Q: The target is an RNA polymerase sigma-70 region 2 domain-containing protein, possibly just one domain of it: MQPLSQRVIHQKQSADQQAGLSGDELFLIALKTHDPATFKVLYKRYSAALYGNIIRRVRDEEKAKLILEQTFCEAWQSFSQFDQTKFRIFTWINQFALQNIKKSTS

The starting design is an 82-residue minibinder: MSAEEVRRARVAHVEFLLEEAEDFLAVLENQPVSPGDRREALAMIREALEDFREHAAEIRMSRRLRRRIERARRRYERLRRQ

Predicted starting complex, target first:
């Protein structure tokens, strides 16, 4: 993962800490505890956007589908490491996609 | 996938990454950051803007999205000169 993430300060809306956990915080907790229903929501929300950039680069539908699957598999295995203070979750998952695209085109 | 489905997927990708670029812009505009962190944030923003230009060369985007990207570019240029 890129060193950039450790040094850039994300502004996070933290007013919700006063009233309890926000929907975003509950979603991330569920992902970090490997809740399959929440993973399905994540996949439904972001898979098309990730595919759009993958297919642009690899220009092969079957390869793009495999890269997408590998990307989410890696993200699933790594959610305990996700730091929402450094990245939005889409950007973080996209880093796996970019790495997998690079491997496939070398 | 149809060409229109691919276009929508690429637009969605741009929209999600633009949110991140806008977050980095806001941090740089509103908080003191170390020179190293500043360089890294500006590099990330620059790379995102270049990626958006590549998408825009190949797919149609709404006027609203193009305006958001252009505003982000102007914010980046202002910050880079400081």
């Amino acid at each position: 993962m890129q060193p950039l993430s450790q040094r850039v300060i994300h502004q996070k809306q933290s007013a919700d800490q006063q009233a309890g956990l926000s929907g975003d915080e509950l979603f991330l907790i569920a992902l970090k505890t490997h809740d399959p229903a929440t993973f399905k929501v994540l996949y439904k929300r972001y898979s098309a956007a990730l595919y759009g950039n993958i297919i642009r680069r690899v220009r092969d539908e079957e390869k793009a589908k495999l890269i997408l699957e590998q990307t989410f598999c890696e993200a699933w295995q790594s959610f305990s490491q996700f730091d929402q203070t450094k990245f939005r979750i889409f950007t973080w998952i996209n880093q796996f996609a970019l790495q997998n695209i690079k491997k496939s085109t070398s | 996938m149809s060409a229109e489905e691919v276009r929508r997927a690429r637009v969605a990708h741009v929209e999600f990454l633009l949110e991140e670029a806008e977050d980095f812009l806001a941090v740089l505009e509103n908080q003191p950051v170390s020179p190293g962190d500043r360089r890294e944030a500006l590099a990330m923003i620059r790379e995102a803007l270049e990626d958006f230009r590549e998408h825009a060369a190949e797919i149609r985007m709404s006027r609203r999205l193009r305006r958001r990207i252009e505003r982000a570019r102007r914010r980046y240029e202002r910050l880079r000169r400081q």

Where do they meet?

A: Binder helix 1 lies across target Y46, A49 and F90, with polar N53, T91 and N94 alongside. Acidic side chains on binder helices 1 and 2 pair with target R88 and R56, respectively. All structures and binding effects here are inferred by computation, not observed in experiments.

Q: What does E19L, in binder helix 1, do?

A: It is predicted to impair binding severely. Binder E19 rests against target R88 and forms a salt bridge with it, whereas the mutant cannot be placed reliably on the target. Leucine has no charge to offer arginine, which probably explains the loss.

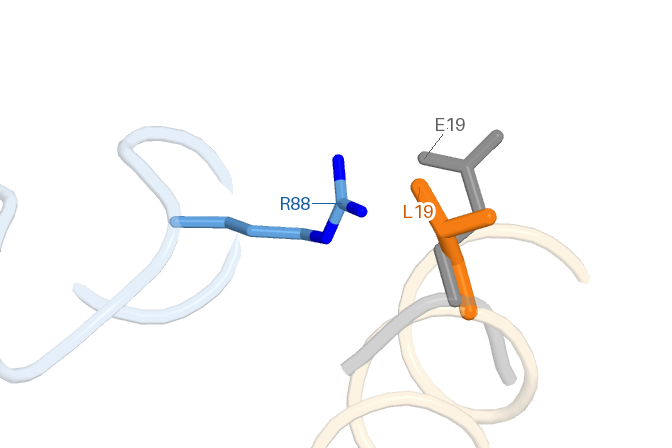
E19L is overlaid on the earlier pose near target R88, with the old side chain gray, the new one orange and target residues blue. Dashes in these pictures mark polar contacts in a single prediction; the discussion ignores those that don't recur across predictions.

Q: How about D23A+D37A, one mutation in each of the first two helices?

A: The pair is expected to hurt. Binder D23 also forms a salt bridge with target R88, while binder D37 only grazes target V8. The mutant's position is uncertain. Losing the charge pair is a plausible cause, but the two mutations cannot be judged separately.

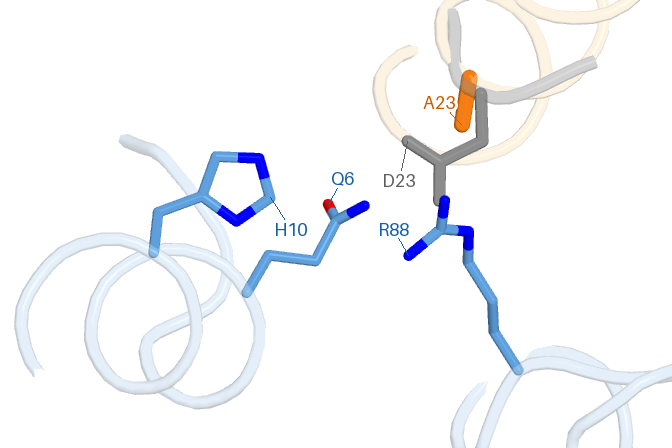
D23A is shown with target Q6, H10 and R88.

Q: And F16V+V27F, both in helix 1?

A: This mutant underperforms badly in silico, with no dependable binding mode. Originally, binder F16 sits against target Y46, A49 and F90, and binder V27 against target I9. Shrinking the former may leave a gap, and enlarging the latter may cause crowding.

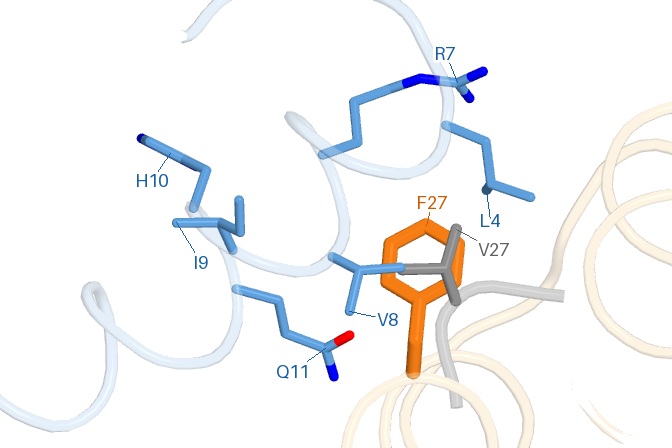
V27F is shown with target residues including L4, V8 and I9.

Q: What happens with F24E in the same helix?

A: It is predicted to destabilize the complex greatly, leaving the binder's placement unclear. Binder F24 only brushes target V8 and K86, so its contacts hardly explain the size of the effect. A charge may be poorly tolerated in place of this nonpolar ring.

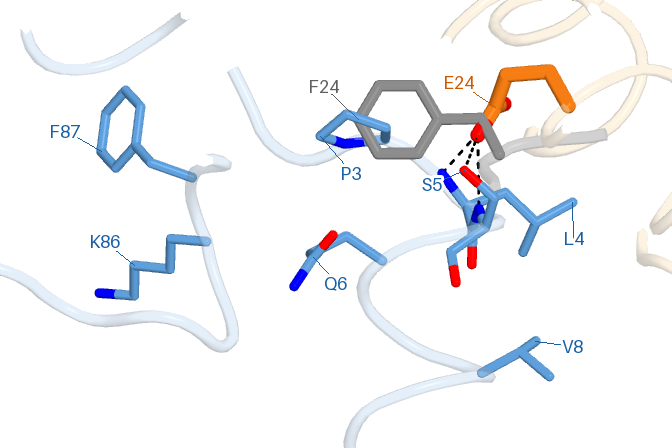
F24E appears with target residues including V8, K86 and F87.

Q: What about H13Y, also in helix 1?

A: H13Y is predicted to improve binding. Binder H13 contacts target A49, N53 and F90 and hydrogen-bonds to N94. Tyrosine keeps the packing without that bond in this model, so its larger ring may simply fit the surface better. This mutant replaces the starting design as the parent sequence, the one on which further mutations are made.

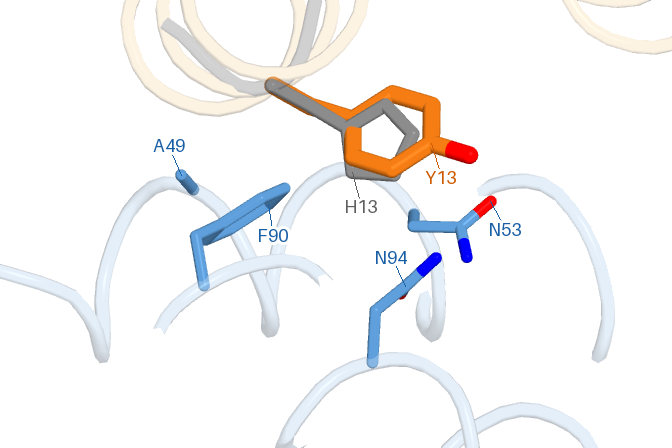
H13Y is shown among target A49, N53, F90 and N94.

Q: One helical turn earlier, what does A9Q do?

A: It is expected to hurt considerably. Binder A9 lies just within reach of target A48, A49 and G52. Glutamine presses against target A48 and Y51, and the binder shifts. The helices probably approach too closely here for a long side chain.

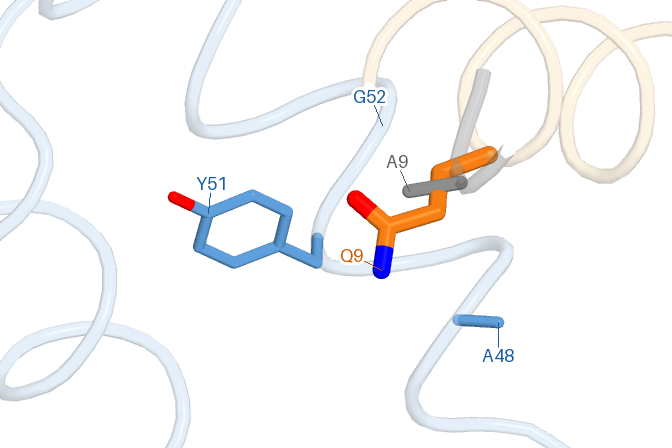
A9Q is shown beside target A48, Y51 and G52.

Q: How does D37E, in helix 2, fare?

A: It underperforms in silico. In the parent sequence, binder D37 now rests on target L4, but glutamate finds no lasting contact. The charge is unchanged, which points to side-chain length or shape.

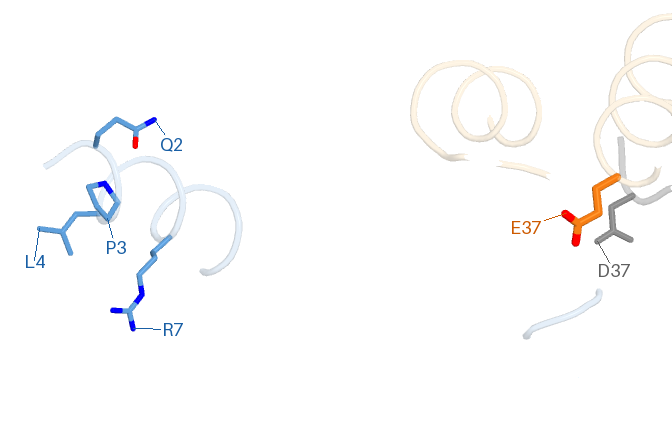
D37E appears with target Q2, P3, L4 and R7.

Q: And D37L?

A: That is also predicted to impair binding. Although hydrophobic, leucine fails to keep the contact with target L4. Together, the two substitutions suggest that the short aspartate has a geometry suited to this spot, and it stays.

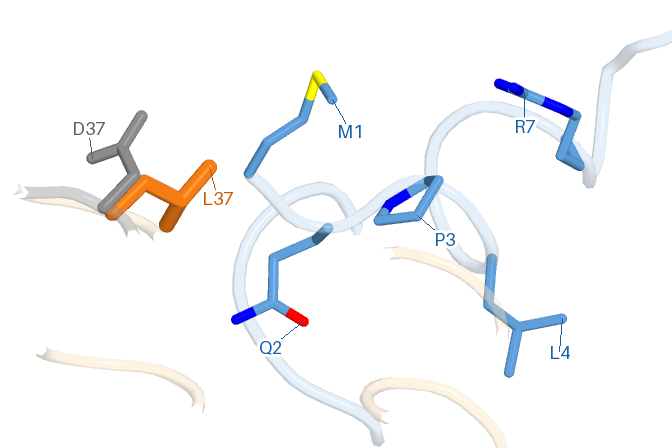
D37L appears with target residues including P3, L4 and R7.

Q: Back in helix 1, what comes of D23W+V27Y?

A: The combination is predicted to destabilize the complex. Binder position 23 trades salt bridges with target K12 and R88 for packing against I9 and R88. Binder position 27 leaves target V8 for L4, hydrogen-bonding to its backbone. The binder moves, and its E19 loses the bridge to target R88. The new aromatic contacts apparently do not repay the lost charge pairing.

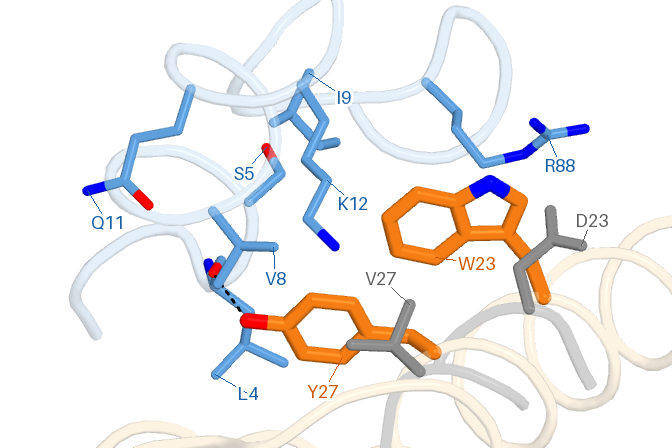
D23W+V27Y is shown with target residues including L4, V8, I9, K12 and R88.

Q: What about F16Y+A41I?

A: It is expected to hurt. Binder Y16 meets target Y46, A49 and F90 as phenylalanine does, and position 41 in binder helix 2 has no consistent contact either way. The binder shifts, and its Y13 gains a hydrogen bond to target N53. These contacts leave the decline unexplained, though burying the added hydroxyl could be costly.

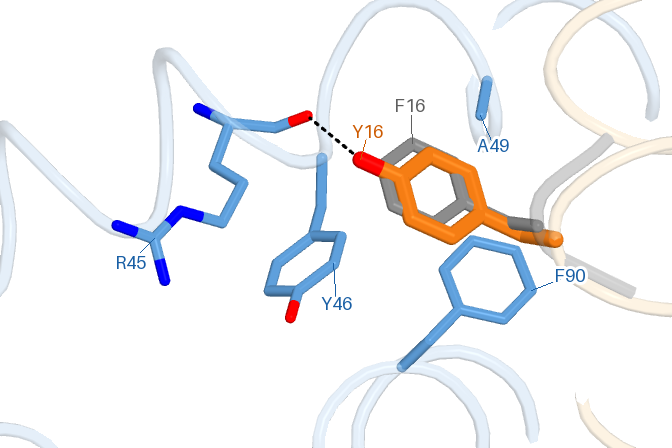
F16Y is shown with target R45, Y46, A49 and F90.

Q: What does M1Y+Y13A do, at the binder's N-terminal loop and helix 1?

A: It underperforms the parent sequence by a wide margin in silico. Binder Y1 still touches target Y51 and adds a backbone hydrogen bond to E61. Binder A13 retains target A49 and N53 but no longer reaches F90. Losing that ring is the likelier cause, though it is not isolated. New contacts from binder L17 to target F90 and binder H55 to target N53 do not compensate.

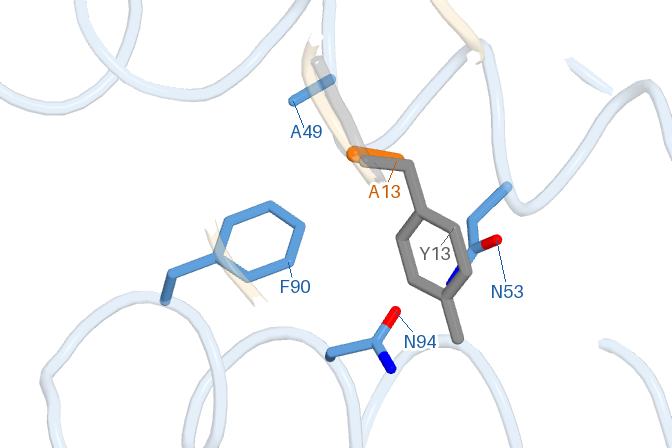
Y13A is shown among target A49, N53, F90 and N94.

Q: And E58R, in helix 2?

A: It is predicted to impair binding sharply. Binder E58 forms a salt bridge with target R59 in the parent sequence, and the mutant has no trustworthy docked arrangement. Reversing the charge probably creates repulsion along this arginine-rich edge.

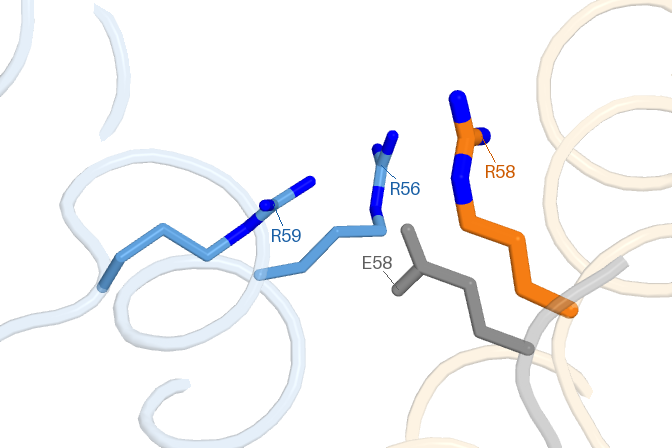
E58R appears beside target R56 and R59.

Q: How does A12L+L17M, in helix 1, turn out?

A: It is predicted to stabilize the complex and becomes the parent sequence. Binder L12 lies on target A49, as alanine does. Binder L17 only skims target F90, whereas flexible methionine settles against F90 and T91. Fuller nonpolar packing may be responsible, but neither mutation can take sole credit.

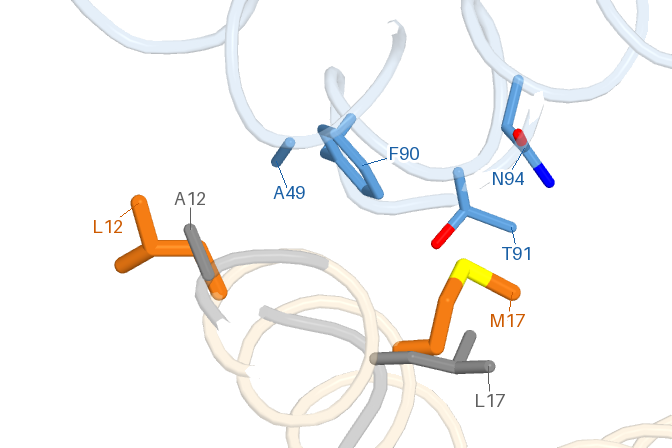
A12L+L17M is shown with target A49, F90, T91 and N94.

Q: What about L12E+D51E?

A: It performs about the same in silico and is not kept. Binder E12 still contacts target A49, suggesting that this position tolerates different chemistries. In helix 2, binder D51 pairs with target R56 and R57, while E51 pairs only with R57. Opposing effects could also be cancelling.

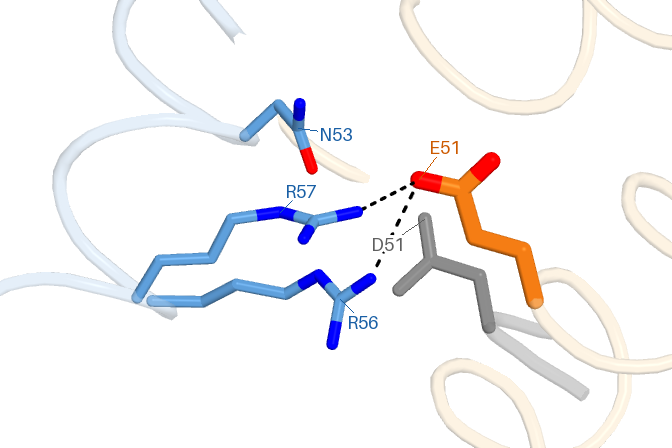
D51E appears with target N53, R56 and R57.

Q: What does H55Q do, further along helix 2?

A: It is expected to help, and it joins the parent sequence. Glutamine stays against target R56 but lacks histidine's hydrogen bond to it. Binder V27 gains contact with target L4, while binder E54 and E58 lose their salt bridges to target R56 and R59. The contacts offer no clear reason for the gain.

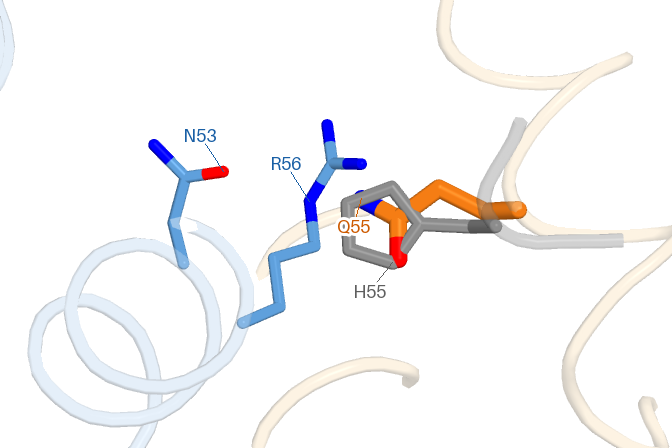
H55Q is shown beside target N53 and R56.

Q: And M17A, in helix 1?

A: Predicted binding is essentially unchanged, so M17 stays. Alanine scarcely reaches target F90, and binder Y13 loses its hydrogen bond to target N53 and its packing against N94. Methionine's bulk therefore seems dispensable in this background.

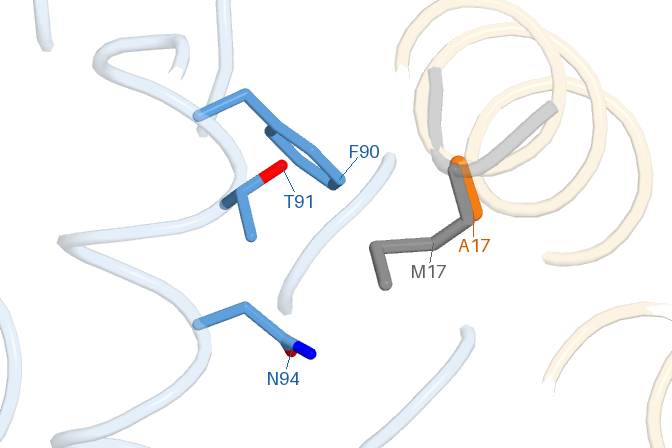
M17A appears with target F90, T91 and N94.

Q: What happens with E20Q+M44F, in helices 1 and 2?

A: This mutant outperforms the parent sequence in silico and replaces it. Binder Q20 preserves glutamate's hydrogen bonds to target T91 and the R88 backbone, which need no charge, and packs against F87 and T91 instead of R88 and T91. Binder F44 reaches target T91, where methionine has no regular contact. Binder F24, D37 and E54 also gain contacts with target F87, L4 and R56, respectively, the last a salt bridge. The broader fit may come from either mutation or both.

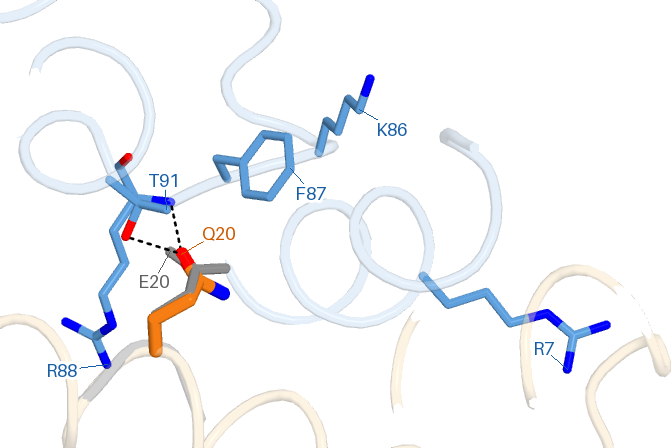
E20Q is shown with target residues including F87, R88 and T91.

Q: Which design is best overall?

A: The one carrying A12L+H13Y+L17M+E20Q+M44F+H55Q far outperforms the start in silico and has a confidently predicted interface: MSAEEVRRARVLYVEFMLEQAEDFLAVLENQPVSPGDRREALAFIREALEDFREQAAEIRMSRRLRRRIERARRRYERLRRQ

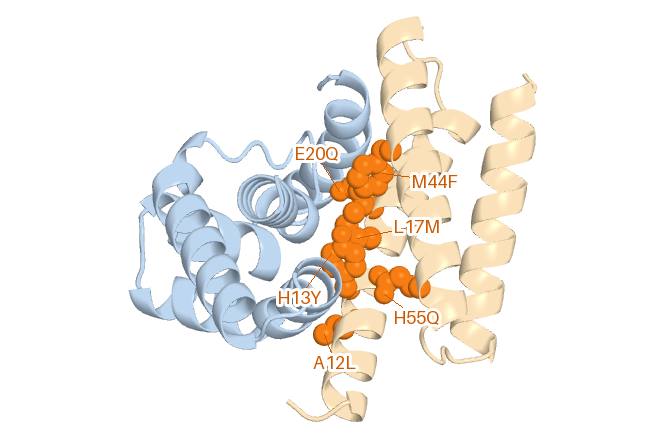
The whole final complex is shown with the target pale blue, the binder pale orange and side chains that differ from the start as orange spheres.

Q: So what does this target want from a binder?

A: The predictions favor aromatic rings at binder positions 13 and 16, tyrosine and phenylalanine, over target A49 and F90. In the final model, binder Y13 also hydrogen-bonds to target N53 and N94. Nearby, they favor a small residue at binder position 9, nonpolar F24 and V27 toward target L4, and a short aspartate at binder position 37. Hydrogen-bonding Q20 and aromatic F44 are favored together around target T91.

At the edges, they favor acidic binder residues at 19 and 23 facing target R88, and retain acids at 51, 54 and 58, with glutamine at 55, around target R56 and R57. Binder positions 12 and 17 look more forgiving. The predictions argue against removing the acids near target R88, lengthening binder residue 9 or 37, stripping the rings from 13, 16 or 24, or putting a positive charge at 58.